# Mutating an antibody Fv against a CheY-like receiver

The starting design is an antibody Fv modelled against a CheY-like receiver from Ignavibacteria. All structures and binding outcomes here are computed predictions, and none comes from an assay.

Starting design: VH: QVQLVQSGAEVKKPGASVKVSCKASGYNFRTHPTNWMRQAPGQGLEWMGWILAVFGLAKYADKFQGRVTFTLDTSISTAYMELSRLRSDDTAVYYCARYNIYEQSLDYWGQGTLVTVSS VL: DVVMTQSPLSLPVTLGQPASISCRSSQSKLQFYQDAPVHWYLQKPGQSPQLLIYKNSNRFSGVPDRFSGSGSGTDFTLKISRVEAEDVGVYYCMQIANGSYTFGQGTKLEIK

Target: MIGGNKKYSVLVVEDETENLKFLTTLLSRYFNVLTCKSESEFFSSAISNRFDLILMDISLSGEKSGLKIIKSLREIPIFKTIPIICLSAHIAESDKIEALEAGANYYLRKPVQNKILIDTILNLLGQDNKSSIQ

Backbone model:
Amino acid sequence: MIGGNKKYSVLVVEDETENLKFLTTLLSRYFNVLTCKSESEFFSSAISNRFDLILMDISLSGEKSGLKIIKSLREIPIFKTIPIICLSAHIAESDKIEALEAGANYYLRKPVQNKILIDTILNLLGQDNKSSIQ
Amino acid sequence: QVQLVQSGAEVKKPGASVKVSCKASGYNFRTHPTNWMRQAPGQGLEWMGWILAVFGLAKYADKFQGRVTFTLDTSISTAYMELSRLRSDDTAVYYCARYNIYEQSLDYWGQGTLVTVSS
Amino acid sequence: DVVMTQSPLSLPVTLGQPASISCRSSQSKLQFYQDAPVHWYLQKPGQSPQLLIYKNSNRFSGVPDRFSGSGSGTDFTLKISRVEAEDVGVYYCMQIANGSYTFGQGTKLEIK
């Protein structure tokens, strides 16, 4: 739930440097952004940090390791309900189903429009003012 | 009733290895990292690393990378720390402690295991 | 790596008087925006360390209210409003950054 003075924290999990820079620049206008580029860095971050939403590239290191991370994360009660958005270049419906079954809340196919990404994040965080971003 | 109970004291020669156990009870062992620290006589606390079952991952402090190995037996809620190629300056009390991800702290510690390395 | 510097390293205190221990971190942020919190431990003679204060200022269960923690950024303080005989021991601050843990050098509190 976003109040007028609260700025939510978003963890971006992405191993491609230019994509990570782009997402960080875009999202920092609205959120506090944490970043990690690998599965190992993610686990270290999950131990040390708090965040309100995870933006996950499910193809870390070119293998659907993001889905494995999601499954493991959902075993931990503090992360059981945290919103997770999967980003993927894959267009098959089976990939979306697999992500949701692993515990993701939403799935976005790349490329995604900036407005759609921001609105999706805000909706999952429970923002009442999503119409003001259009 | 969170409790961590460690194995007994060990005396080792330089060049040997030691394996210390830490049996956990009263909490979900799979989702709480087990940390290892040591304390040389008269010295401060030194972090060695942690292991977390649910992620199948361990992290080691740089100083110990290549000499320490953490393992788990989740069926008996027990963590193990093995330190190899022992030197006299590895003489210390070794502690395990639970990381509580909710409080982000080391809230419960084992009783400690004295490892003495002498010729 | 993070360095945690405690001051003083030796703290003789008269029974019933206040005590203050400071801890300075070489790092103020976990990543771009979060302050890295500090935790405080007491190791009584012959015992394992025990958690006193977590995340700068929260008292752990069973810790007397004469213990308080404060601070932000790089500077953190543990205070004891009235020192009792049972408070004797070594106090450690600790910070976690990027999954790595760093303890301060310790402050030995003694009754003079």

Antibody residues are marked HC (heavy chain) or LC (light chain) and numbered sequentially along each chain. Unmarked residues belong to the target.

The heavy chain covers a largely hydrophobic surface. CDR-H2 lies against Phe43, Ile47 and the stretch from Ser72 to Ile76, while CDR-H3 reaches Ile47, Arg50, Ile78 and Phe79. HC Arg30 forms a salt bridge with Glu75. On the light chain, CDR-L1 meets the strand from Asn32 to Thr35, and CDR-L3 hydrogen-bonds to Ser48.

Each candidate is made from, and compared with, the best design so far, called the incumbent.

## LC p.Phe32Gly

LC Phe32, in CDR-L1, has no stable contact with the target. Removing its side chain is predicted to be beneficial, and the candidate becomes the incumbent. Glycine makes no lasting contact either, although HC Thr31 now touches Glu75. The local contacts do not explain the gain.

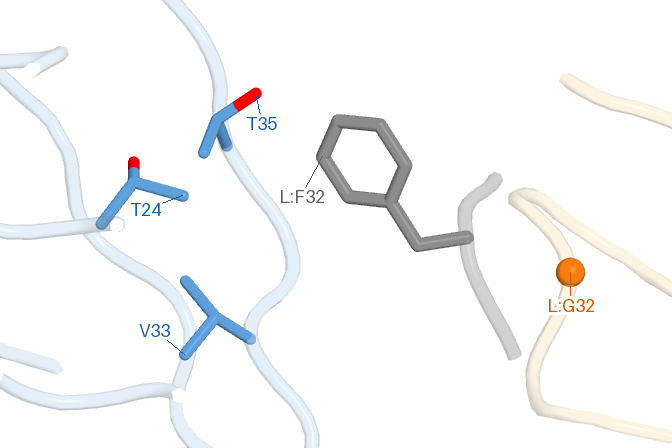
LC p.Phe32Gly near Thr24, Val33 and Thr35, with the old side chain gray, the new residue orange and target residues blue. Dashes in these pictures mark polar contacts in a single prediction; the discussion ignores those that don't recur across predictions.

## LC p.Tyr33Leu

The neighboring LC Tyr33 rests against Asn32 and Leu34. Leucine is predicted to be neutral here, so the incumbent stays. It keeps both contacts and adds Val33, suggesting that this strand does not need an aromatic partner.

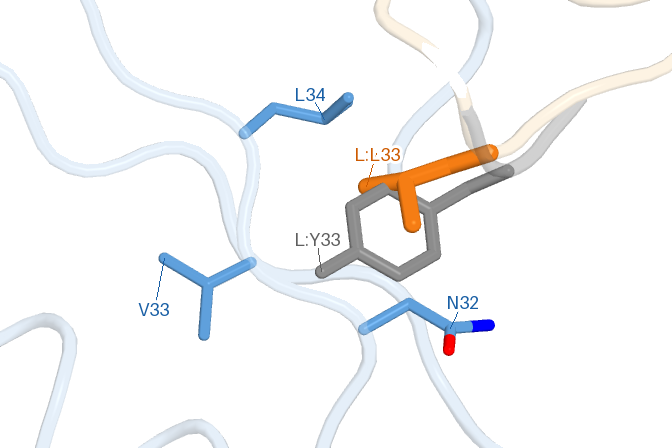
LC p.Tyr33Leu beside Asn32, Val33 and Leu34.

## HC p.Gln104Gly

In CDR-H3, HC Gln104 lies against Arg50. The mutation to glycine is predicted to be deleterious and is dropped. The position loses its hold on the target, and HC Ile101 leaves Phe79, though HC Tyr102 gains Pro77. Glutamine may both support Arg50 and steady the loop.

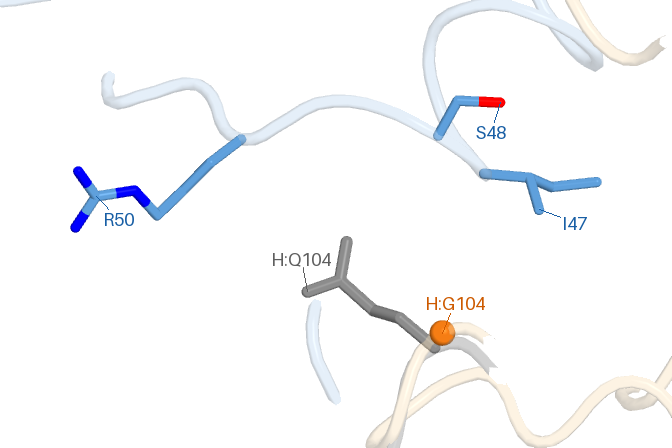
HC p.Gln104Gly with Ile47, Ser48 and Arg50.

## HC p.Phe55Ala

HC Phe55, in CDR-H2, contacts the helical residues Phe43 and Ser72. Trimming it to alanine is predicted to be beneficial, and the mutation is carried forward. Alanine touches only Phe43. The ring may have been too bulky for this spot, a reminder that more contact need not mean a better fit.

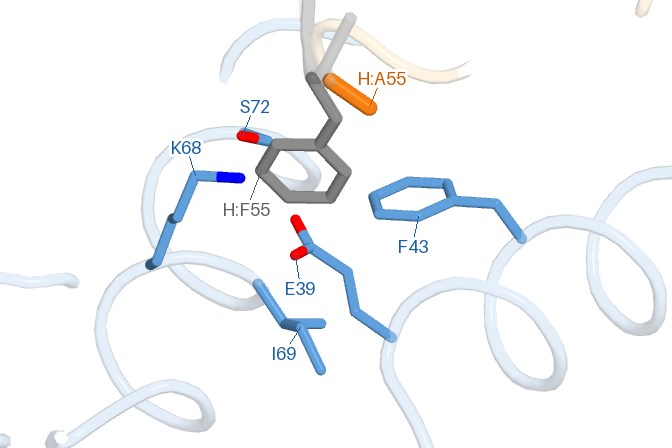
HC p.Phe55Ala among Glu39, Phe43, Lys68 and Ser72.

## HC p.Trp50Tyr

This candidate puts tyrosine in place of HC Trp50, a CDR-H2 residue resting on Ile47. The exchange is predicted to be deleterious, and tryptophan stays. Tyrosine keeps Ile47 and hydrogen-bonds to Ser44, but HC Ile101 loses Ile76 and Phe79, and HC Thr31 loses Glu75. The broader indole probably helps seat the neighboring loops in a way the new bond cannot replace.

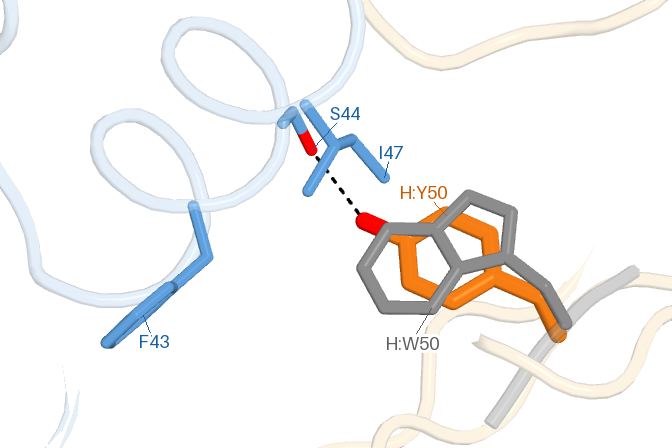
HC p.Trp50Tyr with Phe43, Ser44 and Ile47.

## HC p.Val54Tyr

HC Val54, also in CDR-H2, nestles against Ser72, Glu75 and Ile76, with a backbone hydrogen bond to Ser72. Tyrosine is predicted to be strongly deleterious and is rejected. The candidate cannot be placed reliably on the target, so its contacts are unknown. A large ring plausibly cannot fit where the loop runs so close to the helix.

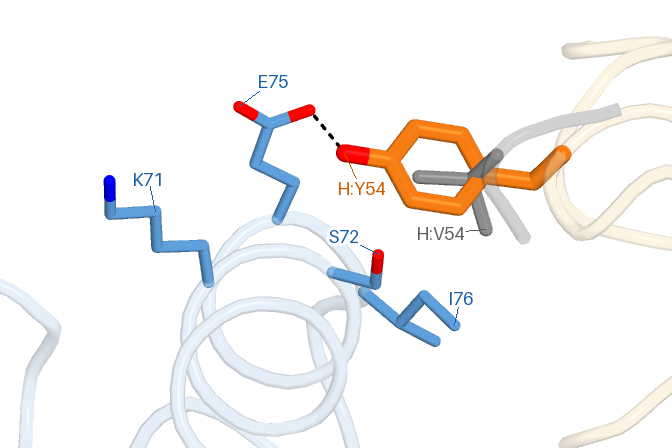
HC p.Val54Tyr near Lys71, Ser72, Glu75 and Ile76.

## HC p.Gln104Asp

Here aspartate replaces HC Gln104, the CDR-H3 partner of Arg50. The predicted effect is strongly deleterious, and the incumbent stands. Aspartate forms no salt bridge with Arg50 and only grazes Ser48, while the positive LC Lys55 ends up near that arginine. Taken with the glycine result, this suggests that glutamine's reach matters more than an opposite charge.

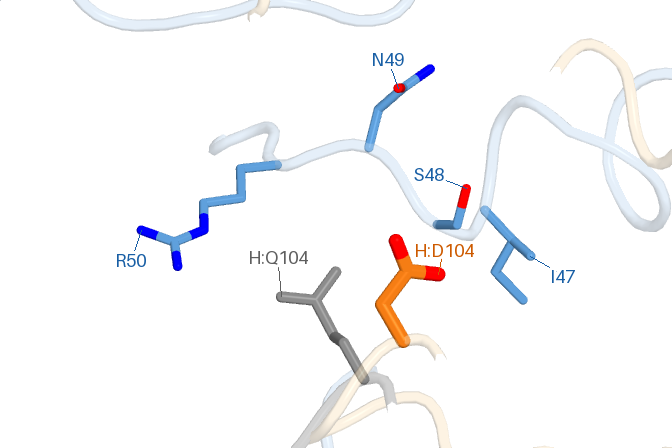
HC p.Gln104Asp beside Ile47, Ser48, Asn49 and Arg50.

## HC p.Tyr102Leu

HC Tyr102, in CDR-H3, leans on Ile78 in a target loop. A change to leucine is predicted to make little difference and is not kept. Leucine also meets Ile78, so nonpolar contact seems sufficient here.

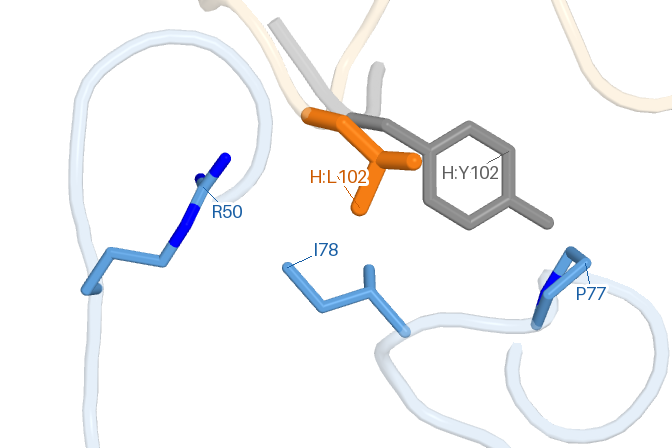
HC p.Tyr102Leu with Arg50, Pro77 and Ile78.

## HC p.Ala55Ser

Serine adds a hydroxyl to HC Ala55, which touches Phe43. The prediction is neutral, and alanine remains. Serine preserves that contact, consistent with a position that prefers a small residue and tolerates some polarity.

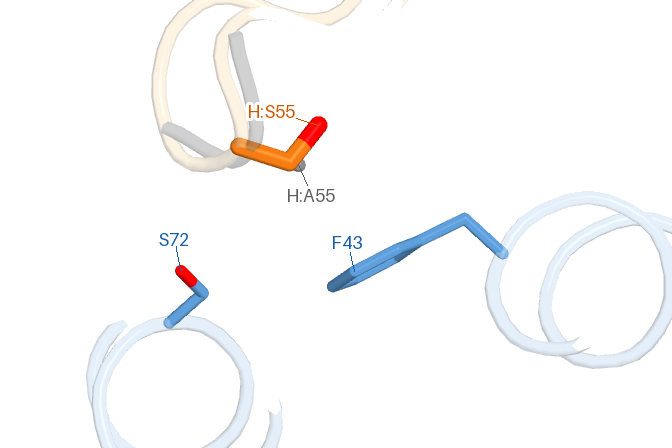
HC p.Ala55Ser near Phe43 and Ser72.

## LC p.Gly99Glu

In CDR-L3, LC Gly99 uses its backbone to hydrogen-bond with Ser48 and with the backbone of Ser44. Introducing glutamate is predicted to be deleterious, so glycine is retained. Both bonds disappear, and the new side chain lies against Ser44 and the similarly charged Glu41. Repulsion and the loss of a close backbone approach probably both contribute.

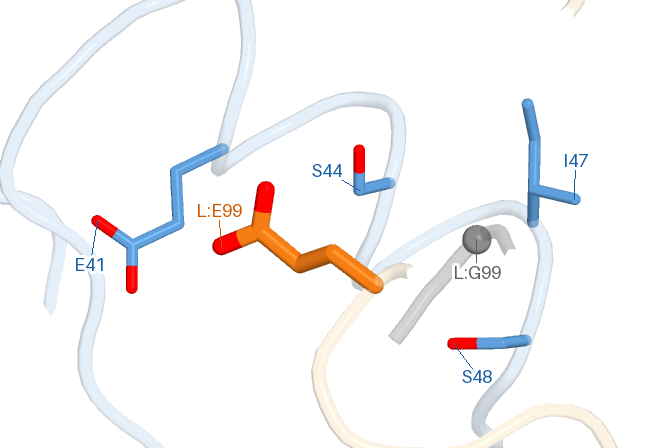
LC p.Gly99Glu among Glu41, Ser44, Ile47 and Ser48.

## LC p.Gln34Asp

LC Gln34, in CDR-L1, hydrogen-bonds to the backbone of Arg50. Aspartate is predicted to be neutral, leaving the incumbent unchanged. The shorter side chain finds no stable partner, which implies that the original bond contributes little.

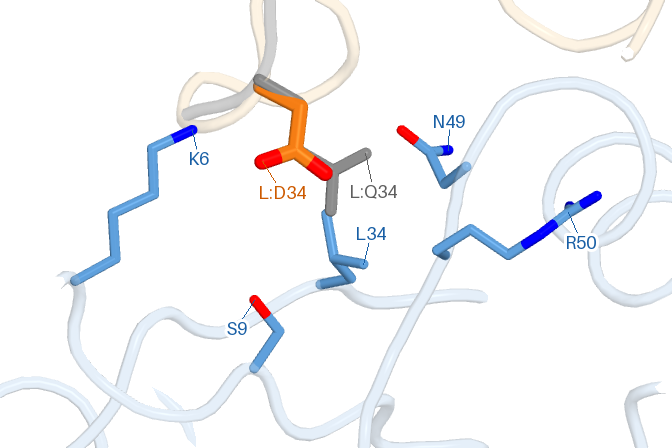
LC p.Gln34Asp near Leu34, Asn49 and Arg50.

## HC p.Tyr102Lys

This candidate gives HC Tyr102, the neighbor of Ile78, a charged replacement. Lysine is predicted to be deleterious and is discarded. It gains a backbone hydrogen bond to Arg50 but gives up Ile78, and LC Leu30 loses Asn49. Since leucine kept Ile78 and was tolerated, lost hydrophobic contact is the likely cost.

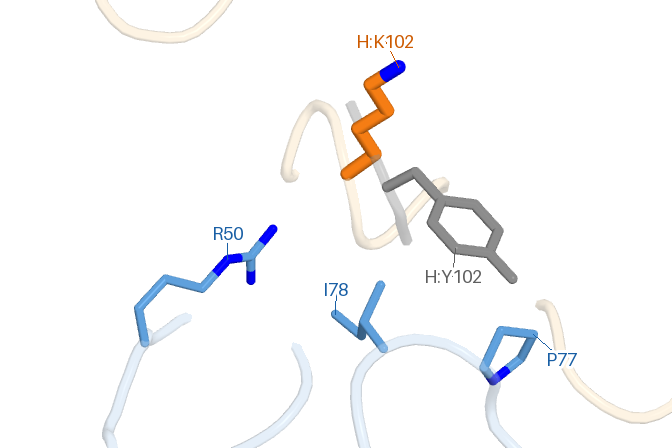
HC p.Tyr102Lys with Arg50, Pro77 and Ile78.

## LC p.Gln31Trp

LC Gln31, in CDR-L1, touches Leu34 and hydrogen-bonds to the backbone of Thr35. With tryptophan, predicted binding is essentially unchanged, and the mutation is not adopted. The ring covers both residues without that bond, and a few contacts elsewhere lapse. The added packing may roughly offset those losses.

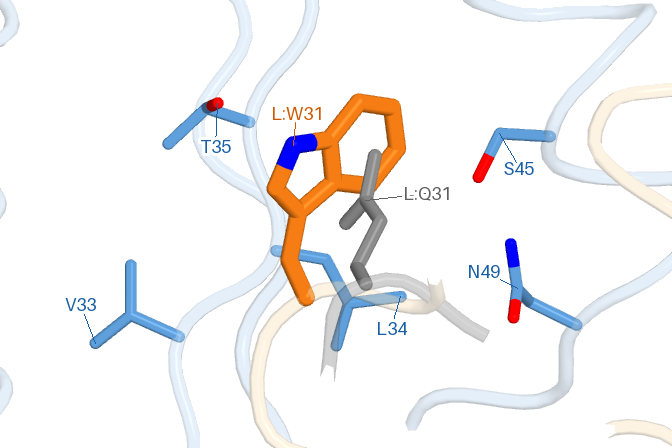
LC p.Gln31Trp beside Val33, Leu34 and Thr35.

## LC p.Ile96Lys

LC Ile96, in CDR-L3, only brushes Ile47 and Ser48. Lysine at this position is predicted to be deleterious, and isoleucine stays. Although lysine hydrogen-bonds to Ser48, HC Trp50 loses its contact with Ile47, and HC Tyr99 loses its bond to that residue's backbone. A charge here appears to disturb the packing around Ile47.

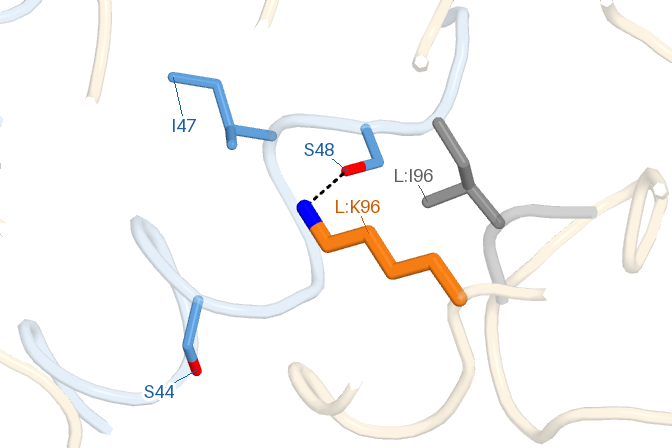
LC p.Ile96Lys with Ser44, Ile47 and Ser48.

## LC p.Tyr101Phe

Phenylalanine removes the hydroxyl of LC Tyr101, a CDR-L3 residue in marginal contact with Ile47. This is predicted to be beneficial, and the candidate takes over as incumbent. The ring now settles against Ile47, probably because it can approach that nonpolar side chain without burying a polar group.

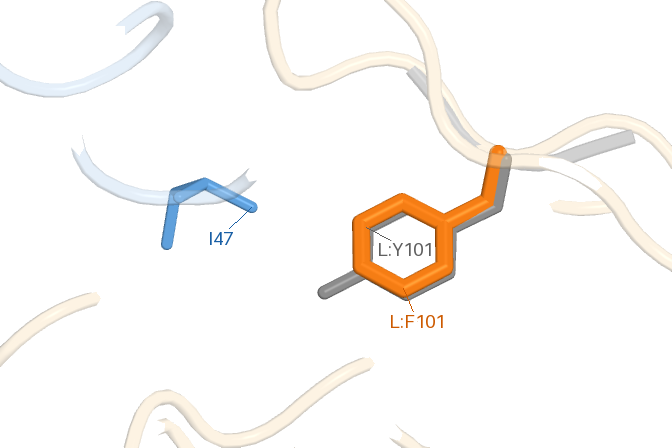
LC p.Tyr101Phe next to Ile47.

## HC p.Ile101Trp

HC Ile101, in CDR-H3, contacts Ile76 and Ile78 and makes a backbone hydrogen bond to Arg50. Enlarging it to tryptophan is predicted to be beneficial, and the mutation joins the incumbent. Tryptophan keeps those interactions and adds Ala46, Ile47 and Phe79. Elsewhere, the HC Ala55 backbone gains a bond to Lys68, while HC Val54 loses Ile76 and HC Gln104 loses a bond to Ser48. Fuller occupation of the hydrophobic patch likely outweighs those losses.

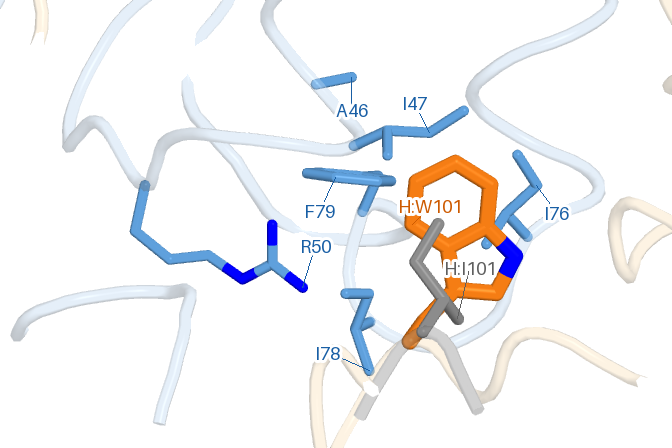
HC p.Ile101Trp among Ala46, Ile47, Arg50, Ile76, Ile78 and Phe79.

## LC p.Tyr33Val

In this incumbent, LC Tyr33 spans Ser9, Asn32, Val33 and Leu34. Valine is predicted to be neutral, so tyrosine is kept. Valine reaches only Leu34, while HC Val54 regains Ile76. As with leucine, the ring seems dispensable.

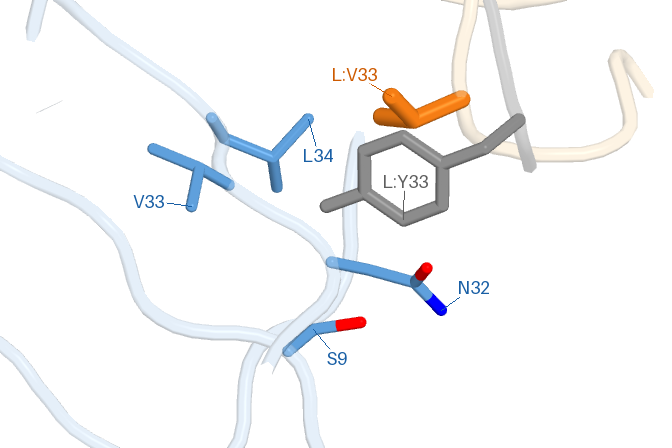
LC p.Tyr33Val beside Ser9, Asn32, Val33 and Leu34.

## The resulting design

The best design combines HC p.Phe55Ala/p.Ile101Trp with LC p.Phe32Gly/p.Tyr101Phe. Together, these mutations are predicted to be strongly beneficial relative to the start, and the interface is modelled with confidence.

Final design: VH: QVQLVQSGAEVKKPGASVKVSCKASGYNFRTHPTNWMRQAPGQGLEWMGWILAVAGLAKYADKFQGRVTFTLDTSISTAYMELSRLRSDDTAVYYCARYNWYEQSLDYWGQGTLVTVSS VL: DVVMTQSPLSLPVTLGQPASISCRSSQSKLQGYQDAPVHWYLQKPGQSPQLLIYKNSNRFSGVPDRFSGSGSGTDFTLKISRVEAEDVGVYYCMQIANGSFTFGQGTKLEIK

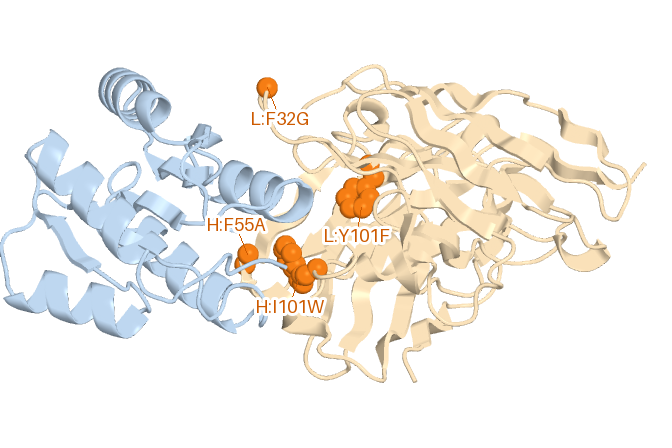
The whole final complex, with the target pale blue, the antibody pale orange and the side chains that differ from the start as orange spheres.

## What this target wants from a binder

The predictions favor aromatic packing around Ile47, supplied by HC Trp50, HC Tyr99, HC Trp101 and LC Phe101, with HC Trp101 extending to Ile76, Ile78 and Phe79. Where loops run close to the target's helices, they favor compact residues: valine at HC 54, alanine or serine at HC 55, and glycine at LC 99.

Glutamine is preferred at HC 104, beside Arg50. Tyrosine or leucine serves at HC 102, although its Ile78 contact is absent from the final model. CDR-L1 is more permissive, tolerating the substitutions tried at LC 31, 33 and 34 and favoring glycine over phenylalanine at LC 32.

The predictions argue against a bulky ring at HC 54 or 55, tyrosine at HC 50, a shorter side chain at HC 104, an acid facing Glu41, and lysine beside Ile47 or Ile78. In these models, a new hydrogen bond does not make up for disturbed hydrophobic packing.